The target is a hydrogenase maturation protease from Cyanophyceae, possibly a single domain of it: MMDYLIIGFGNTLRGDDGVGPQVAEAIAQWQLANVRSRSVHQLTPELAAEIAQAQTVIFVDATVQGETVQWRAIAAGAEAPCTAHYADPRSLLVISQILYGRSPQAYELLIPAVDFSFGETLSETTKNNLKVALEKLKKILGSDLQKA

The starting design is a 94-residue minibinder: RRRRRRDDDDSSDMLREALVRLEPQLARAAQKRREYARENPDIDDEDIRRRVVRENRRFAKEIFEELLDSLEDVDDDEARHEKRTFRKLLRLLN

Backbone model:
Amino acid sequence: MMDYLIIGFGNTLRGDDGVGPQVAEAIAQWQLANVRSRSVHQLTPELAAEIAQAQTVIFVDATVQGETVQWRAIAAGAEAPCTAHYADPRSLLVISQILYGRSPQAYELLIPAVDFSFGETLSETTKNNLKVALEKLKKILGSDLQKA
Amino acid sequence: RRRRRRDDDDSSDMLREALVRLEPQLARAAQKRREYARENPDIDDEDIRRRVVRENRRFAKEIFEELLDSLEDVDDDEARHEKRTFRKLLRLLN
């Protein structure tokens, strides 16, 4: 029984594509009660069981569209194109709902990214967006903790 | 591993097909959950969820088995990955 599950995903060897995992790792260091954080290379079906145990799941990913950090609600379904099996959060929500009958409140946090060259470092642009993303998440997660 | 499927549309066709077939079942399950609750105002929501999950798992198993069978005679790397994926999904249903 967890309030939040954060799943940051992306290839940490491809520059800014590692920003999702870096968010997840940063949140893990915050050691917040009832918050679990996962840093993964790609989404897999094993995550569906953990997703079903959360009240809210937040998927953190890089995006090449837009200039600002984007926060949006998502729901189970095939509305967006499916890629590489479970690479899409909506697909994973479908699996969770079918297998376990639970679908948490779900959001995407999309972080603008510009450089996907081989390497483990984020561009300056994406580092700045990472800071904005972490500030937003601190408000979201901190607000709920104050209701204890 | 890190092996990426090719960029052609066929690399994700089986999972996409499964999800397309499962979406109507999700809609029916939501409707059935509302109907069960209305007809049984004293029933525990967890019991209603379990009944719906049992039906959904049966339907999903049939779809995953059909799609896995369609790959029976296909033996390239993409087909092996899809077979592994659907076998894993079938194991999660148990």

The site combines a largely hydrophobic target helix, bearing V94, I95, I98 and L99, with nearby P45 and E46 and a loop containing H85 and Y86. The binder's first helix lies against the loop and the hydrophobic helix, its second meets that helix's end near target Y100, and its third covers target P45. All structures and binding effects here are model predictions, and experiments might show otherwise.

Each variant is compared with the working design, the best sequence so far.

## Variant 1: R2K+R5F+A60V

Our model estimates that R2K+R5F+A60V greatly diminishes binding. Beforehand, binder R2 in the N-terminal loop grazes target H41, binder R5 has no steady partner, and binder A60 in the second helix grazes target I98. The variant cannot be placed reliably on the target. Such faint contacts do not explain the loss, and the starting design stays.

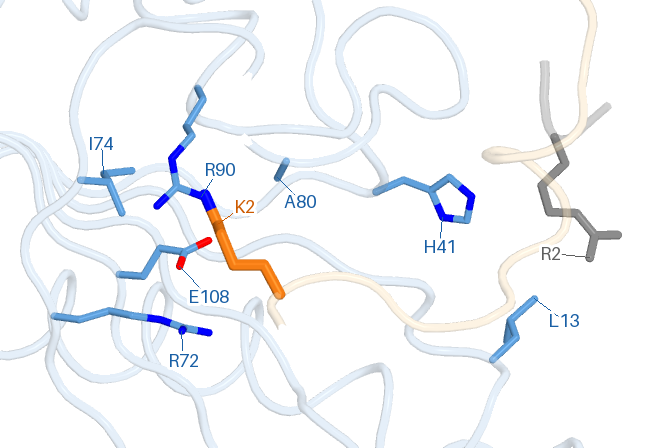
R2K overlaid on the earlier pose near target H41, with the old side chain gray, the new one orange and target residues blue. Each close-up shows one of several predicted models, with close polar atoms joined by dashes; the discussion ignores those that don't recur across predictions.

## Variant 2: T85Q

For the binder in complex with the target, T85Q is predicted to be roughly affinity-neutral. In the third helix, threonine rests against target Y86, whereas the longer, polar glutamine only brushes target T44 and P45. The binder shifts, gaining some contacts and losing others, and the replacement is not kept.

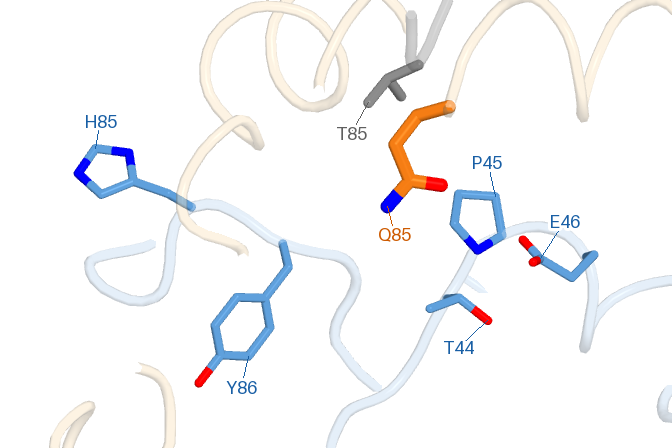
T85Q beside target T44, P45 and Y86.

## Variant 3: R16A+E23S

If R16A+E23S is introduced, binding is expected to weaken. Both replacements shorten side chains in the binder's first helix. Position 16 trades light contact with target P81 and C82 for light contact with A84. Binder E23 packs against target G77 and A78 and hydrogen-bonds to the A78 backbone, while serine scarcely reaches A78. That loss is a plausible cause, although the pair does not isolate it. Neither is kept.

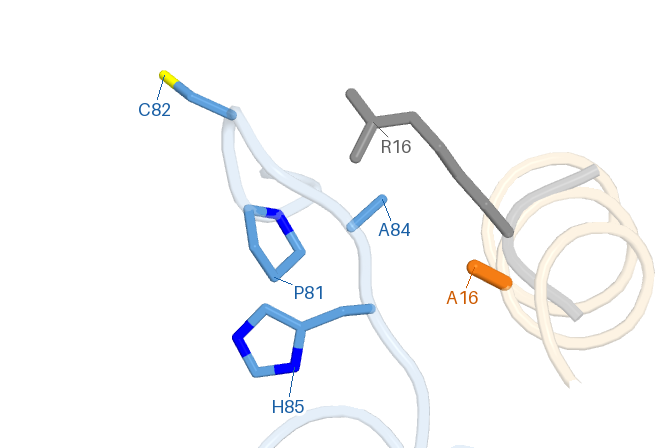
R16A near target P81, C82 and A84.

## Variant 4: L26Q

Consider L26Q, which worsens modelled binding. This first-helix leucine lies across target V94, Q97 and I98, and glutamine retains only I98. A polar amide probably suits this mostly nonpolar surface poorly. The shifted binder also loses its salt bridge to target R102, and leucine stays.

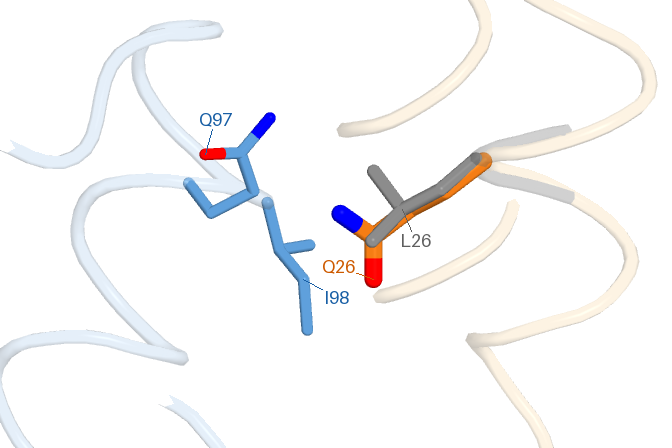
L26Q beside target Q97 and I98, with the old binder overlaid on the new pose.

## Variant 5: R16A+V53L

The model estimates that R16A+V53L leaves binding about the same. Binder position 16 gives up its faint contacts, and leucine at 53, in the second helix, meets target Y100 as valine does. Polar links to target Y100, G101 and R102 disappear at no evident net cost. The pair is not adopted, but it strengthens the suspicion that E23S drives the loss in variant 3.

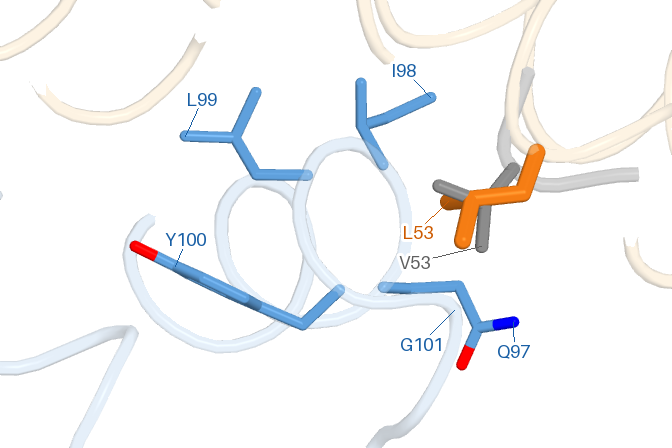
V53L beside target L99, Y100 and G101.

## Variant 6: T85Y

In the modelled complex, T85Y is a strongly affinity-enhancing change. Threonine reaches only target Y86, but tyrosine packs against P45, Y86, A87 and I95 as the pose adjusts. Its broad ring appears to fill a hollow where the loop and helices meet, burying surface that glutamine does not. T85Y enters the working design.

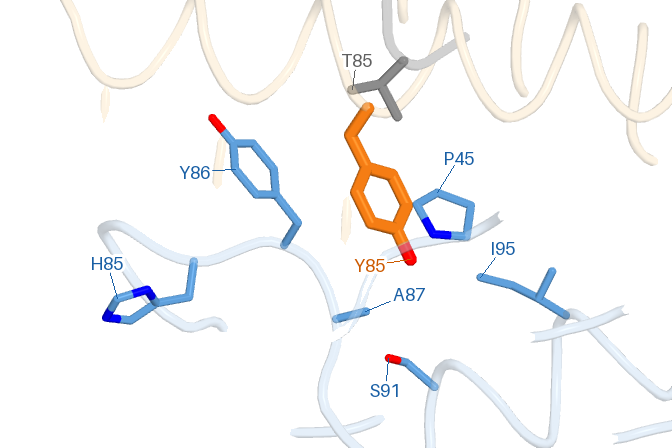
T85Y among target P45, Y86, A87 and I95.

## Variant 7: I43V+Y85A

If I43V+Y85A is introduced, predicted binding weakens sharply. Binder loop position 43 makes no lasting contact with either side chain. Alanine at 85 keeps target Y86 but loses P45, A87 and I95, so removing the ring is the likely cause. The working design retains I43 and Y85.

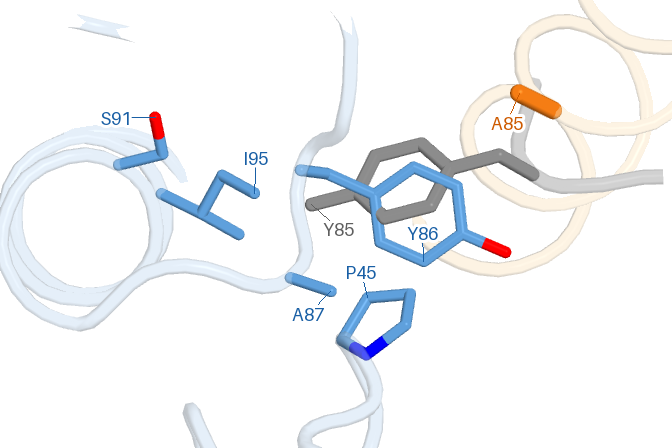
Y85A among target P45, Y86, A87 and I95.

## Variant 8: K88I

Consider K88I, which leaves computed binding largely alone. At this third-helix position, both lysine and isoleucine lie against target P45 and E46. Hydrocarbon contact seems sufficient here even without the positive charge. With nothing clearly gained, lysine stays.

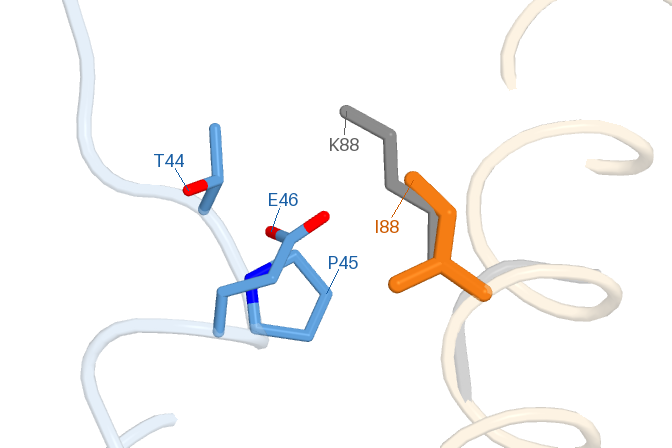
K88I beside target T44, P45 and E46.

## Variant 9: R49T

Our model estimates that R49T makes little difference to binding. The second-helix arginine hydrogen-bonds to the target Y100 backbone and contacts G101 and R102, while threonine has no steady partner. Removing a positive charge near target R102 may offset the lost contacts, or this edge may simply contribute little. Arginine is retained.

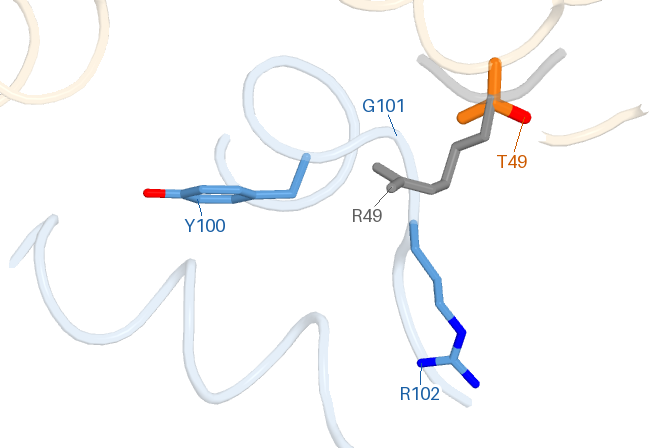
R49T near target Y100, G101 and R102.

## Variant 10: F59A+Y85W

For the bound complex, F59A+Y85W is computed to be about affinity-neutral. Binder position 59, in the second helix, stays out of the interface. Tryptophan at 85 preserves tyrosine's partners and adds target T44 and a hydrogen bond to the L43 backbone, but the binder's first helix loses packing against target V94 and I98. The hollow apparently accepts either ring. The pair is not carried forward.

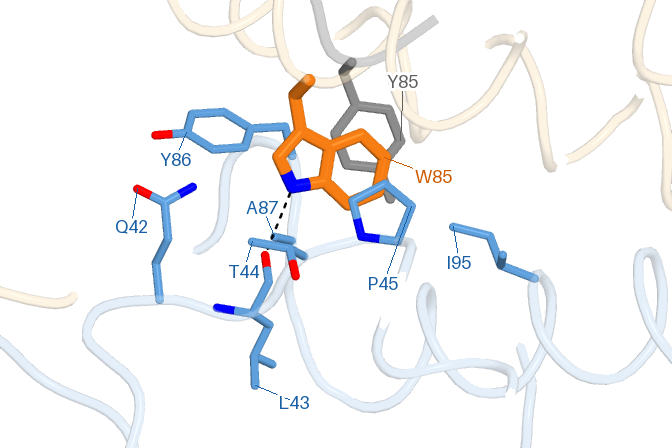
Y85W among target L43, T44, P45, Y86 and I95.

## Variant 11: D9M

If D9M is introduced, binding is expected to stay about the same. Aspartate in the binder's N-terminal loop has no stable contact, and methionine just touches target C82. Binder R3 gains packing against target V64 and F116 without clear benefit, so the working design keeps D9.

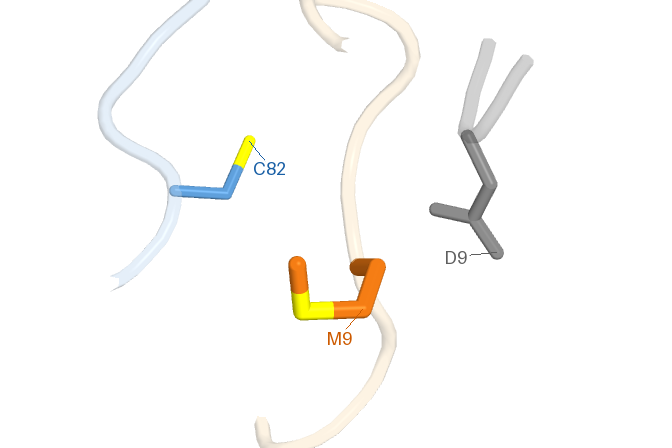
D9M near target C82, with the old binder overlaid on the new pose.

## Variant 12: R33P+R84K+L89E

Consider R33P+R84K+L89E, which severely worsens predicted binding and leaves no dependable pose. Beforehand, binder R33 hydrogen-bonds to the target G101 backbone, binder L89 packs against target P45 and I95, and binder R84 has no steady contact. Proline may disrupt the first helix, while glutamate in the third would bring charge onto a nonpolar patch. Their effects cannot be separated, and all three replacements are discarded.

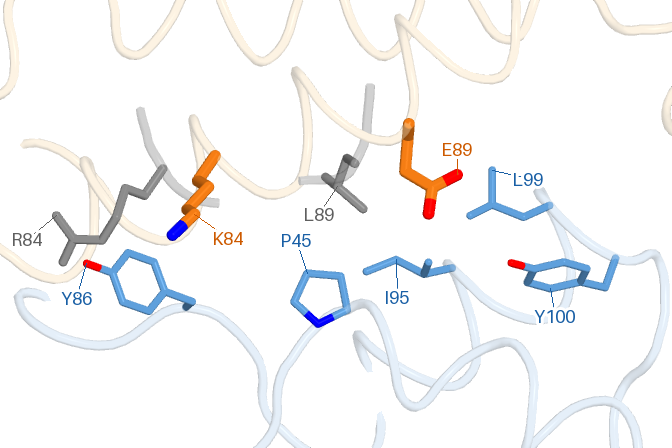
L89E and R84K overlaid on the earlier pose, with target P45, Y86, I95 and L99.

## Variant 13: L22K+Y85D

The model estimates that L22K+Y85D greatly diminishes binding, and it finds no convincing placement. Binder L22 in the first helix normally covers target I98, and binder Y85 occupies the hollow beside target P45 and I95. Both replacements put charge where burial would strip away water, so either could be responsible. Neither is kept.

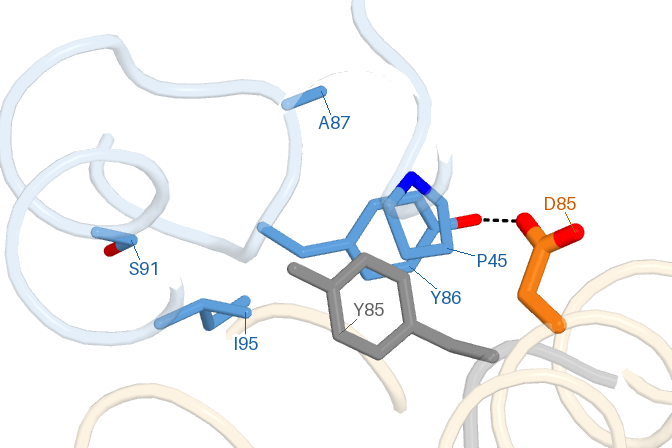
Y85D with target P45, Y86, A87 and I95.

## Variant 14: L15W+V53L+E78D

For the binder on its target, L15W+V53L+E78D is predicted to enhance affinity. In the first helix, L15 contacts only target Y86, whereas tryptophan spreads over A84, H85, Y86, S91 and I95 and hydrogen-bonds to S91. Binder position 53 still meets target Y100, and D78 in the third helix gains a slight touch on target Y86.

Tryptophan is the likeliest contributor, given its broad contact and the neutral result with V53L in variant 5, but it is not tested alone. All three replacements join the working design.

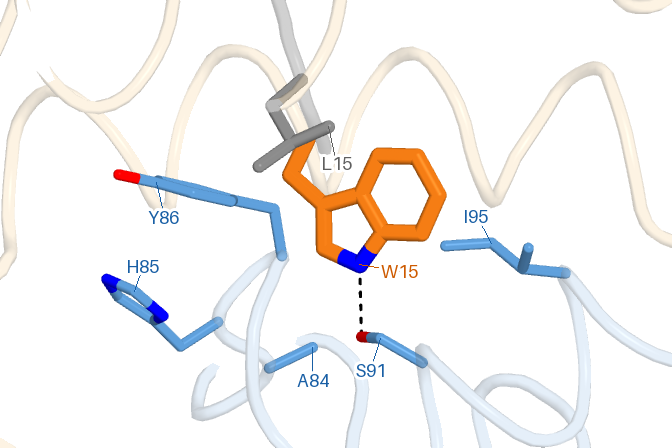
L15W among target A84, H85, Y86, S91 and I95.

## Variant 15: L19I+L26A

If L19I+L26A is introduced, binding is expected to improve. In the first helix, L19 contacts target V94, while isoleucine reaches A78, S91, V94 and I95. Alanine at 26 retains target Q97 and I98 and, unlike the earlier glutamine, is small and nonpolar.

Together they may let the helix settle more snugly: binder W15 gains target P45, and binder D13 gains target A84 and H85, although some other contacts lapse. Both replacements are carried forward, their separate contributions unknown.

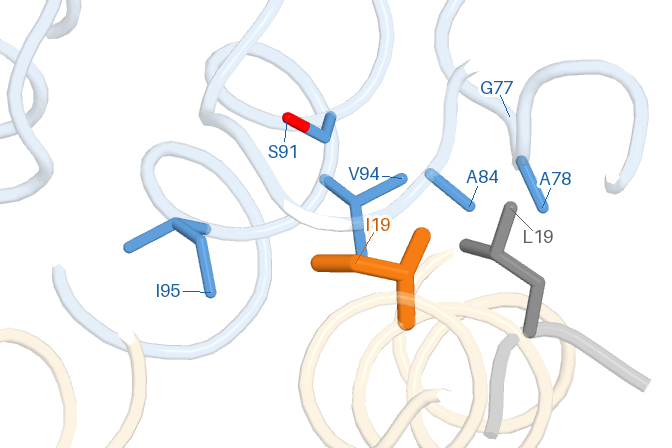
L19I among target A78, S91, V94 and I95.

## Variant 16: D13E

Consider D13E, which has little effect on modelled binding. The binder's loop aspartate packs against target A84 and H85 and hydrogen-bonds to H85, while the longer glutamate keeps only A84. A new hydrogen bond from binder D78 to target H85 may compensate. Aspartate stays.

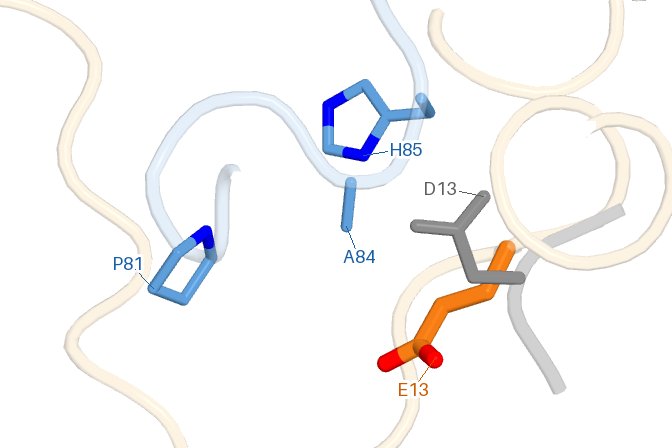
D13E near target P81, A84 and H85.

## Variant 17: W15F+N56Y

Our model estimates that W15F+N56Y sharply diminishes binding. Phenylalanine is smaller than tryptophan and lacks its ring NH, and it loses target P45, H85 and a hydrogen bond to the Y86 backbone. In the binder's second helix, N56 rests against target I98, which the bulkier tyrosine only skims. Either replacement may contribute, and renewed polar links around target Y100 and R102 do not make up the loss. Both are discarded.

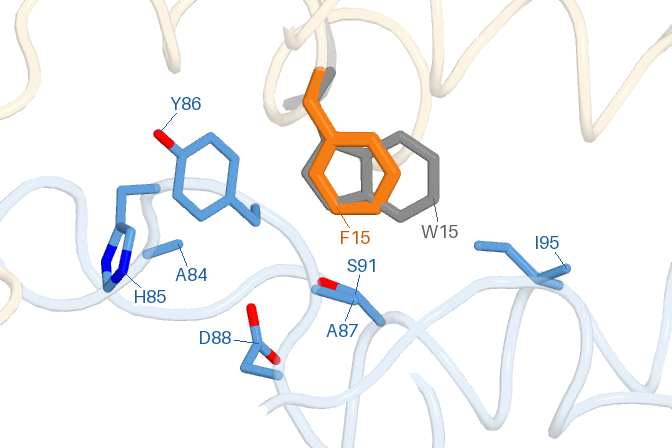
W15F among target H85, Y86, A87, S91 and I95.

## The resulting design

The best design overall carries L15W+L19I+L26A+V53L+E78D+T85Y. Its interface is modelled with confidence, and it is predicted to bind far better than the start.

Its sequence is: RRRRRRDDDDSSDMWREAIVRLEPQAARAAQKRREYARENPDIDDEDIRRRVLRENRRFAKEIFEELLDSLEDVDDDDARHEKRYFRKLLRLLN

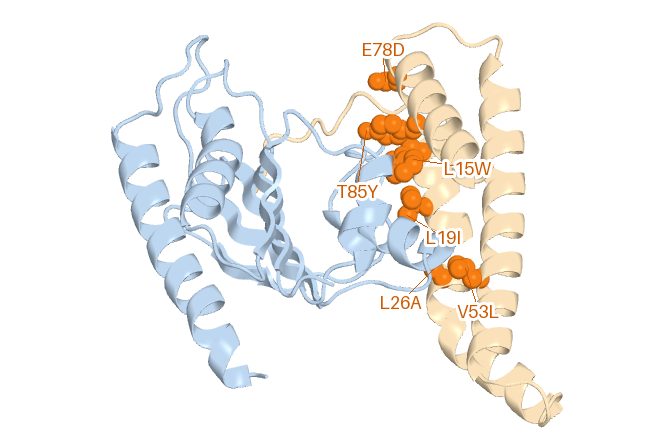
The whole final complex, with the target pale blue, the binder pale orange and side chains that differ from the start as orange spheres.

## What the target asks of a binder

The predictions favor two large aromatic side chains around target P45, Y86, A87 and I95. Tyrosine at binder position 85 has the clearest support, and tryptophan appears tolerated there. At binder position 15, tryptophan offers broad packing and a hydrogen bond, though its evidence comes from combined replacements.

Around these rings, the predictions favor nonpolar cover for target P45 and the helix from V94 to L99. In the binder, that means isoleucine at 19 paired with alanine at 26, and leucines retained at 22 and 89. Binder E23 also seems worth preserving. Changing the charged residues at binder positions 9, 13, 49 and 88 makes little predicted difference.

The predictions argue against glutamine at binder position 26 and, less directly, against shrinking either ring, placing charge at 22, 85 or 89, or putting proline within the first helix.